# Side-chain replacements in a minibinder for a DUF4364 protein

The target was a DUF4364 domain-containing protein from Eubacteriales.

Target sequence: MAEAFTAGVKPGGLTDDTQIRILLCYLVKTAGSLTRDTLQGALLQEQLVNYFEFADALADVEKQQLVTKEEDGRYSITEKGSTVADTLALDLPRTVRESAIRAVMQIQSWRHKAAMNRAHVEEKDGSYTVWCAIGDLGSDVFRLQLAMPDKLTAETIKNNFTAHGSEIYSKVMDMLTQPSTEEDRPPVALL

Starting binder sequence: MSPAARREYERLDRAFERALERMRREGISHQAATDAVYDRIMRLFDLVDPTDREIRLLSRIYASFYEGDFDRARRYLDQLGEAVA

Computed backbone of the complex, before any changes:
């Protein structure tokens, strides 16, 4: 039983059940409202706990009302949990606290980007149009409309944009925001 | 107060305001601006040993920024400036 709880935890990770619970309170208080997937990803990516330790600890802090699960599935800190974090965070190694917060922020950035990439295929009169968009602040900040002769190509574009739209957008913006150069001017031979 | 922490705060402050200006004037996306602020925050973690209060403020600056509440993000950044002064 105890050996299974330490499997997959690197040297210097957390093996004390109390420390794991304090860490969860610290993360939810520090980063604000967090999903289970973000908490899980942060702790497992940094190898601070194994999956079973994570699952048990999260269930326990919710049962003890140290965190509360909102209707949207996010966890928020309670007053009791905030007190635990404030008074007991120094019981955690500094490197553990810092690593966990960095991982939370990194995962939030990734998940936020992935959720904003939308695409669909529209068929009209035997033609296909791929509509791609990146949403931001309740509106679209980037849109592609691509006319395609066949459905298979249209579906490929849709899938690639859903998976890689943020990277595509970044590359497009890099090209569009480059300063103008002499190469951008009409050939001198026309003067 | 660490001169290194003050210097990195000033760099974050400039990056924050530049990101907002680029959204308004250059039309970069909110996500691109958030990435720039994120990158500067992560460098601060690498170069300075922040206190737990500073870590909380950095996390809340980031969260407020990506939520689009730039006034709240500015207020947290000001609090960070006070903490490192």

All structures and binding effects described here are computed predictions and would have to be confirmed by experiment.

## Mutant 1

The binder's threonine 34, in helix 2, was changed to serine, and arginine 56, in helix 3, to methionine. Neither had assignable contacts, because the starting binder could not be placed reliably on the target.

The mutant ranked far better and became the baseline. Met56 rested against target Thr30, while Ser34 grazed target His112. An uncharged chain may suit the methyl group of Thr30 better than arginine does, although either replacement could have produced the gain.

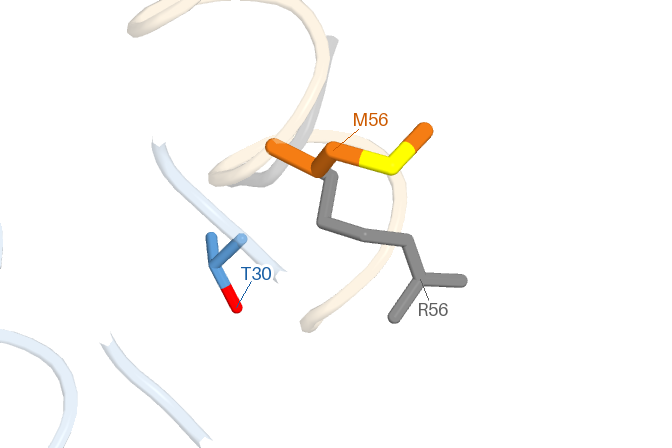
Arginine 56 (gray) to methionine (orange), with target Thr30 in blue. In every panel, a dashed line is a polar contact in that particular model; the discussion ignores those that don't recur across predictions.

## Mutant 2

Aspartate 35 in helix 2 was changed to tryptophan, and tyrosine 66 in helix 3 to histidine. Asp35 had brushed target Ser109 and Lys113; Tyr66 had lain against target Gln108 and His112, hydrogen-bonding to the glutamine.

The modelled interaction became far weaker, and no reliable binding arrangement remained. Crowding by tryptophan or the shorter reach of histidine could have been responsible.

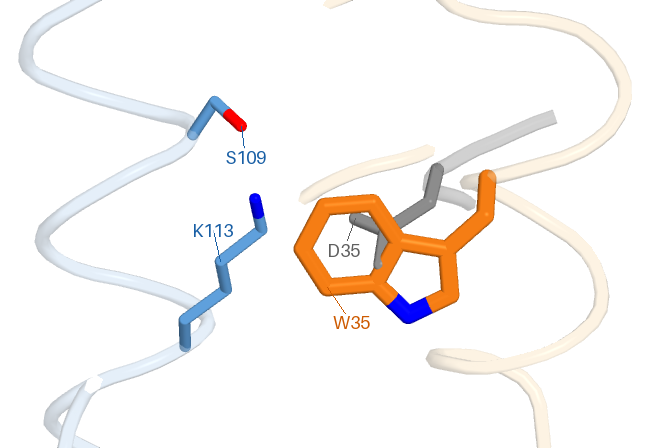
Aspartate 35 to tryptophan, overlaid on the earlier complex beside target Ser109 and Lys113.

## Mutant 3

In helix 2, histidine 30 was changed to aspartate and tyrosine 38 to phenylalanine. His30 had lightly touched target Asp136 and Leu137, and Tyr38 had covered target Met105, Gln106 and Ser109.

This pair ranked worse. Phe38 kept the ring's contacts, but Asp30 found no steady partner, perhaps repelled by target Asp136. Although binder Ser59 gained a hydrogen bond to the backbone of target Thr30, those to target Tyr26 and Gln108 disappeared, and binder Tyr62 left target Met105.

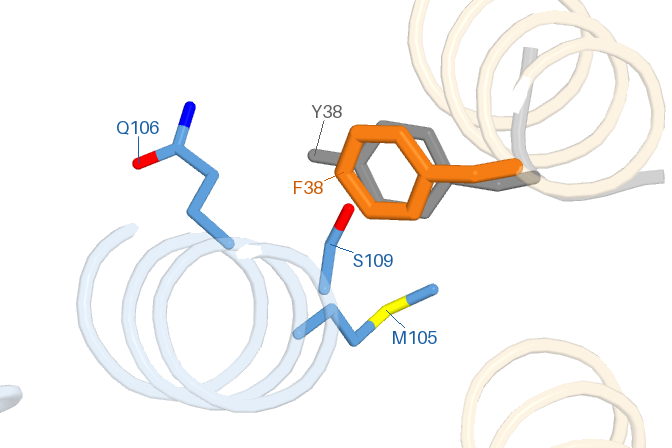
Tyrosine 38 to phenylalanine, with target Met105, Gln106 and Ser109.

## Mutant 4

Serine 29, a binder loop residue with no persistent target contact, was changed to threonine.

The modelled interaction strengthened, and this mutant became the baseline. Thr29 packed against target Tyr169, and neighbouring binder His30 gained a backbone hydrogen bond to target Asp136. The added methyl group probably supplied a small nonpolar surface for the aromatic ring, and the branched side chain may also have steadied the loop.

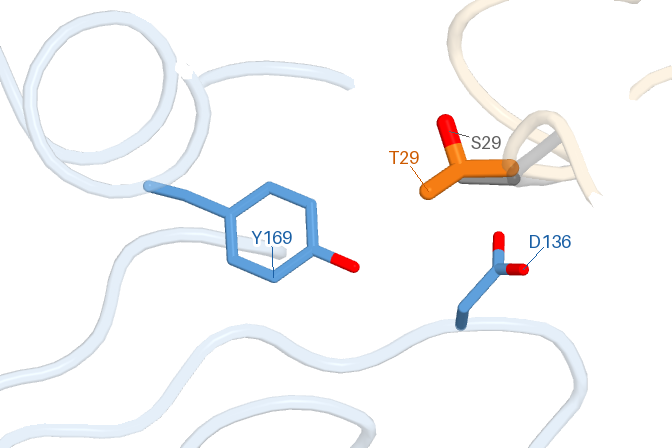
Serine 29 to threonine, with target Asp136 and Tyr169.

## Mutant 5

Phenylalanine 45 in helix 2 was changed to valine, and arginine 60 in helix 3 to lysine. Phe45 had rested on target Glu98, Arg102 and Met105, while Arg60 had hydrogen-bonded to the target backbone at Lys29 and Thr30.

The mutant ranked far worse and could no longer be positioned with confidence. Valine may have been too small to span the same surface, and lysine offers fewer hydrogen-bonding geometries than arginine.

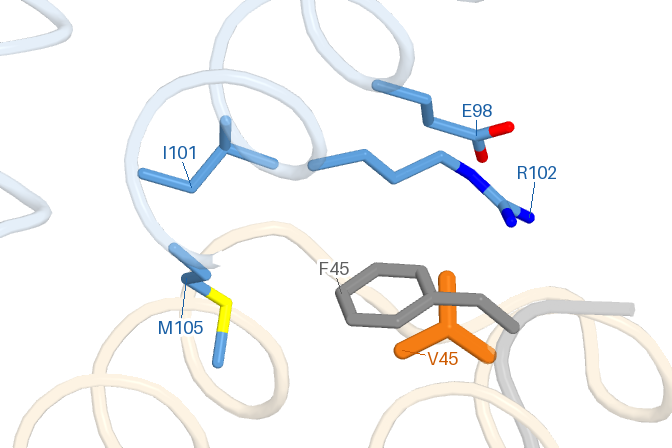
Phenylalanine 45 to valine, with target Glu98, Ile101, Arg102 and Met105.

## Mutant 6

Helix 2 received two replacements, glutamine 31 to arginine and phenylalanine 45 to methionine. Gln31 had touched target Lys113 and hydrogen-bonded to target Ser166; Phe45 had covered target Glu98, Arg102 and Met105.

A much weaker modelled interaction resulted. Met45 kept those partners and added a backbone hydrogen bond to Arg102. Arg31 lost the Ser166 bond and lay against target His112, Lys113 and Met116. Positive charge beside the lysine was a plausible cost, as was removing the aromatic ring.

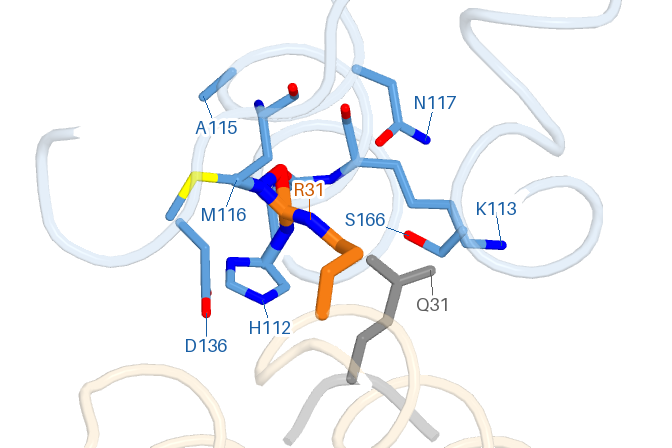
Glutamine 31 to arginine, with target residues including His112, Lys113, Met116 and Ser166.

## Mutant 7

Aspartate 52 in helix 3 was changed to asparagine. It had formed a hydrogen bond with target Tyr26 and a salt bridge with target Arg97.

This single replacement ranked far worse, leaving no dependable model of the complex. Because asparagine is nearly the same size as aspartate but neutral, the result suggested that the negative charge helped anchor the binder.

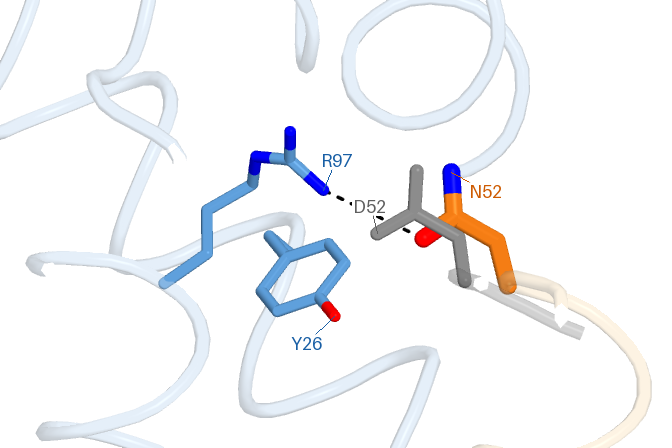
Aspartate 52 to asparagine, with target Tyr26 and Arg97.

## Mutant 8

Glutamine 31 was changed to tyrosine and aspartate 35 to valine, a turn apart in helix 2. Gln31 had contacted target Lys113 and Ser166, and Asp35 in this baseline had formed a salt bridge with that lysine.

The modelled interaction weakened. Tyr31 spread over target His112, Lys113, Met116 and Ser166 without hydrogen-bonding, while Val35 made no lasting contact. Binder Ser34 gained a hydrogen bond to His112, but binder Tyr66 lost its bond to target Gln108. Broader packing apparently did not repay the lost polar interactions.

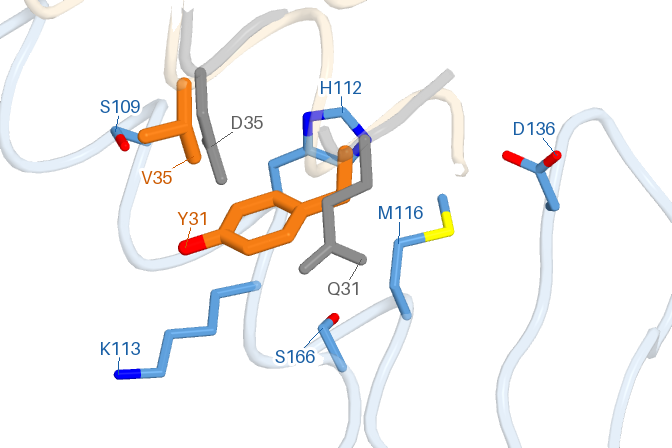
Glutamine 31 to tyrosine and aspartate 35 to valine, with target residues including His112, Lys113, Met116 and Ser166.

## Mutant 9

Glutamine 31 was changed to aspartate, and serine 59 in helix 3 to phenylalanine. Gln31 had engaged target Lys113 and Ser166, whereas Ser59 had only skimmed target Thr30, Ala31, Ile101 and Met105.

The combination ranked worse. Asp31 formed a salt bridge with Lys113 and kept the Ser166 hydrogen bond, and Phe59 packed against target Ala31, Ile101, Val104 and Met105. These favorable-looking contacts did not explain the decline, though binder Tyr66 lost its packing against target Gln108.

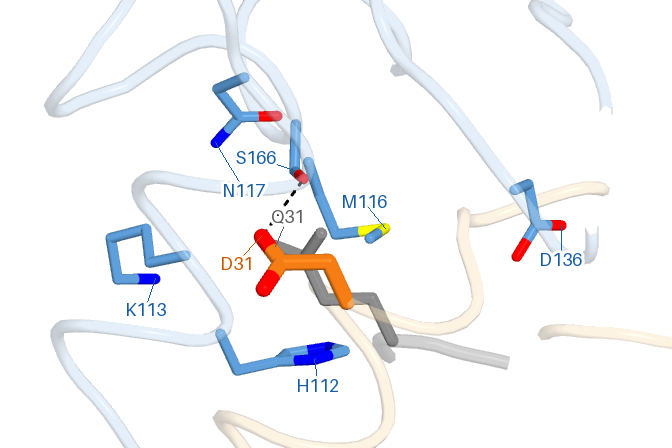
Glutamine 31 to aspartate, with target residues including Lys113 and Ser166.

## Mutant 10

The binder's histidine 30 was changed to phenylalanine and aspartate 52 to isoleucine. His30 had lain against target Asp136 and Leu137, with a backbone hydrogen bond to the former; Asp52 had held target Tyr26 and Arg97.

The modelled interaction weakened sharply, and the binder's placement became uncertain. Removing the charge at position 52 was probably sufficient, as in mutant 7, so Phe30 could not be judged separately.

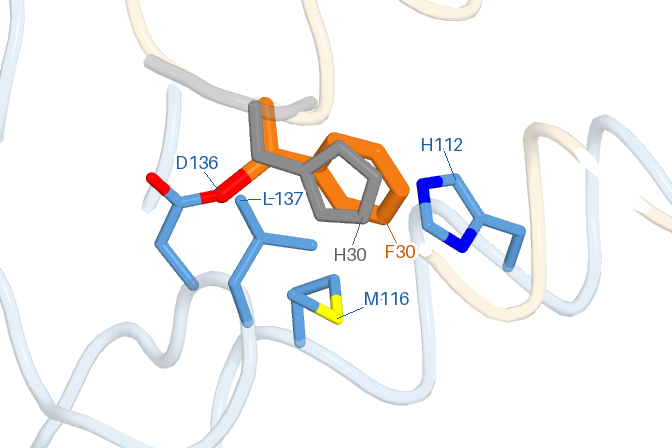
Histidine 30 to phenylalanine, with target His112, Met116, Asp136 and Leu137.

## Mutant 11

In helix 3, serine 59 was changed to aspartate and tyrosine 66 to tryptophan. Ser59 had grazed target Thr30, Ala31, Ile101 and Met105, and Tyr66 had contacted target Gln108 and His112.

The mutant ranked far worse than the baseline. Asp59 pressed against Ala31 and Met105, where burying a charge was probably costly. Trp66 packed against and hydrogen-bonded to His112 but gave up Gln108, which may also have contributed.

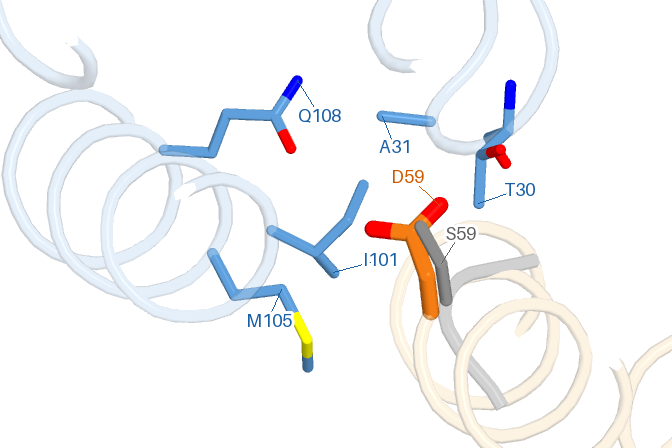
Serine 59 to aspartate, with target Thr30, Ala31, Ile101, Met105 and Gln108.

## Mutant 12

Aspartate 49, in the loop before helix 3, was changed to arginine, and isoleucine 55, within that helix, to methionine. Asp49 had sat near the similarly charged target Glu98, and Ile55 had touched target Glu98 and Ile101.

The modelled interaction grew stronger, and both replacements entered the baseline. Met55 lay against Glu98, while binder Asp52 and Ser59 gained packing against target Tyr26 and Met105, respectively. Relief of acid–acid repulsion may have helped, although Arg49 met a like charge of its own in target Arg94.

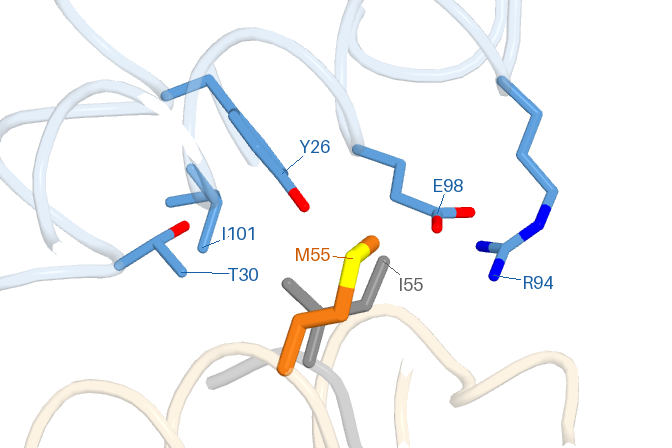
Isoleucine 55 to methionine, with target Tyr26, Thr30, Arg94, Glu98 and Ile101.

## Mutant 13

Isoleucine 41 in helix 2, which had rested against target Met105, was changed to glutamine.

This mutant ranked worse. Gln41 still reached Met105, and new packing appeared at target Ala31, Ile101 and Arg102. However, binder Tyr62 lost Met105, and binder Asp35 lost its salt bridge to target Lys113. A polar amide probably suited the hydrophobic cluster around the methionine less well than isoleucine did.

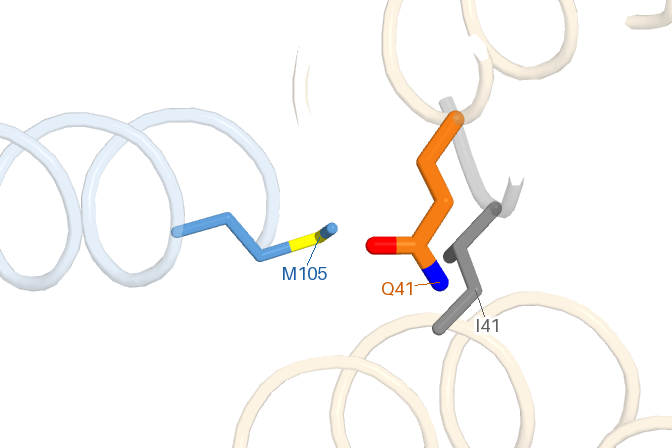
Isoleucine 41 to glutamine, with target Met105.

## Mutant 14

Alanine 32 in helix 2 was changed to glutamine, and tyrosine 66 to isoleucine. Ala32 had lacked a steady partner; Tyr66 had packed against target Gln108 and His112 and hydrogen-bonded to the former.

The pair ranked better and was carried forward. Gln32 reached target Ser170 with a hydrogen bond, and Ile66 preserved the packing without tyrosine's hydrogen bond. Binder Met42 gained contact with target Arg102, while binder Gln31 lost a backbone bond to target Asp136. Glutamine's longer reach may have helped, but its contribution was not isolated.

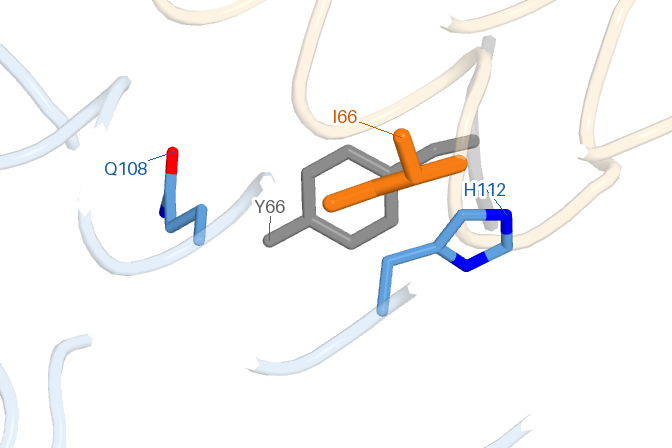
Tyrosine 66 to isoleucine, with target Gln108 and His112.

## Mutant 15

The binder's glutamine 32 was changed to tryptophan and methionine 55 to tyrosine. Gln32 had hydrogen-bonded to target Ser170, and Met55 had lain along target Arg94 and Glu98.

The modelled interaction became much weaker. Trp32 touched target Ser166 and Ser170, bonding to the Ser166 backbone, and Tyr55 hydrogen-bonded to Glu98 but left Arg94. Binder Phe45 gained a backbone bond to target Arg102 but lost Glu98, and binder Met42 lost Arg102. The bulky rings may have disturbed the seating of helix 2.

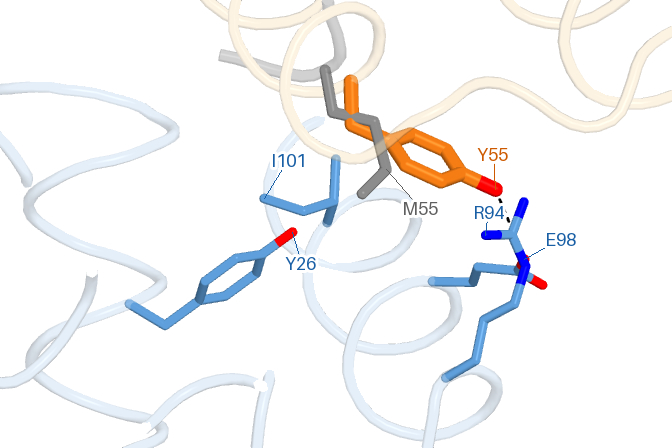
Methionine 55 to tyrosine, with target Tyr26, Arg94, Glu98 and Ile101.

## Mutant 16

Proline 50 in the binder loop was changed to alanine, and aspartate 52 to phenylalanine. Pro50 had made a backbone hydrogen bond to target Arg94, and Asp52 had engaged target Tyr26 and Arg97.

The result ranked far worse. Ala50 kept the backbone bond, but Phe52 found no stable partner. Binder Ile41 and Tyr62 also lost target Met105, and binder Arg60 its bond to target Thr30, consistent with Asp52 anchoring the wider interface.

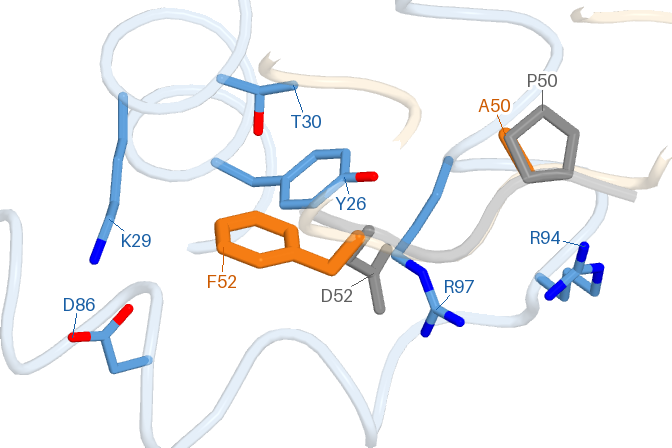
Aspartate 52 to phenylalanine and proline 50 to alanine, with target residues including Tyr26, Arg94 and Arg97.

## Mutant 17

Proline 50 was changed to asparagine, and leucine 58 in helix 3 to arginine. The Pro50 backbone had bonded to target Arg94, while Leu58 had scarcely reached target Met105.

A far weaker modelled interaction followed, and the binder shifted on the target. Asn50 had no steady contact, Arg58 only brushed Met105, and the salt bridge from binder Asp35 to target Lys113 disappeared. A looser loop or a charge near the hydrophobic cluster could have caused the movement.

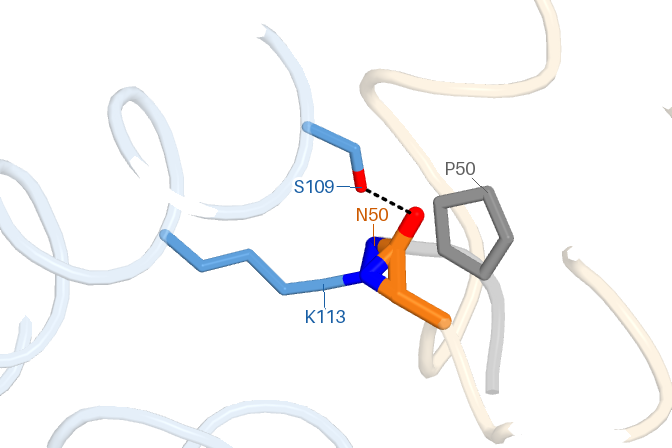
Proline 50 to asparagine, with the old binder overlaid on the new arrangement and target Ser109 and Lys113 drawn.

## Mutant 18

Methionine 42 in helix 2, which had packed against target Arg102 and Met105, was changed to valine.

The ranking was essentially unchanged, and the baseline kept methionine. Val42 only grazed Arg102, suggesting that the longer chain's contacts contributed little.

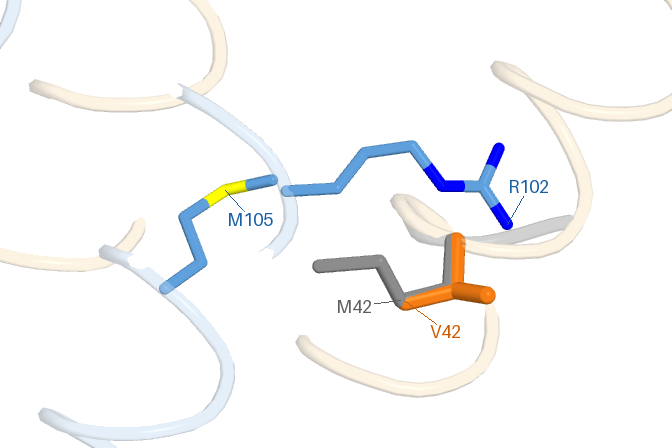
Methionine 42 to valine, with target Arg102 and Met105.

## The resulting design and the target's preferences

Mutant 14 was the best design overall and ranked far better than the start. It carried Thr29, Gln32, Ser34, Arg49, Met55, Met56 and Ile66, and its interface was predicted with confidence.

Final binder sequence: MSPAARREYERLDRAFERALERMRREGITHQQASDAVYDRIMRLFDLVRPTDREMMLLSRIYASFIEGDFDRARRYLDQLGEAVA

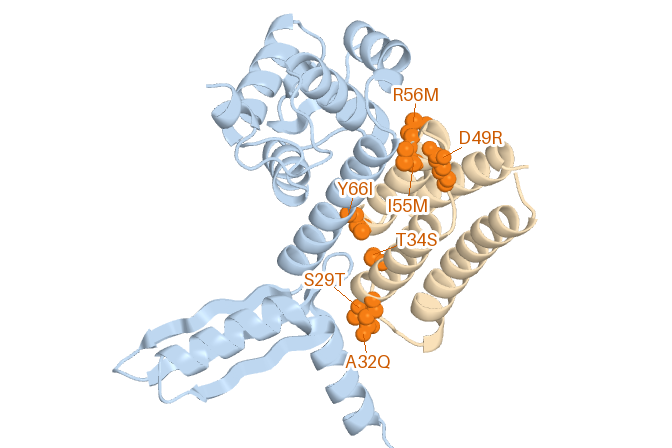
The final complex, with the target pale blue, the binder pale orange and side chains that differ from the start as orange spheres.

The predictions favored a hydrophobic centre along the target helix bearing Met105. Binder Tyr38, Ile41 and Tyr62 gathered around that methionine, with Phe45 against target Glu98 and Arg102. Position 41 preferred isoleucine to a polar amide, whereas position 42 tolerated a smaller side chain. Nonpolar Met55, Met56 and Ile66 extended the packing, though each arrived with another replacement.

Around this centre, the clearest predicted preferences were for negatively charged aspartate at binder position 52, facing target Tyr26 and Arg97, and threonine at position 29, against target Tyr169. Paired replacements gave less direct support for polar Gln31 and Gln32, acidic Asp35 opposite target Lys113, Pro50 in the loop, and Arg60 bonding to the target backbone.

The predictions argued most directly against neutralizing Asp52. More tentatively, they disfavored charge at binder positions 58 and 59, removal of the Phe45 ring, and new bulky aromatics at positions 31, 32, 35, 55 and 59, even where these added contacts.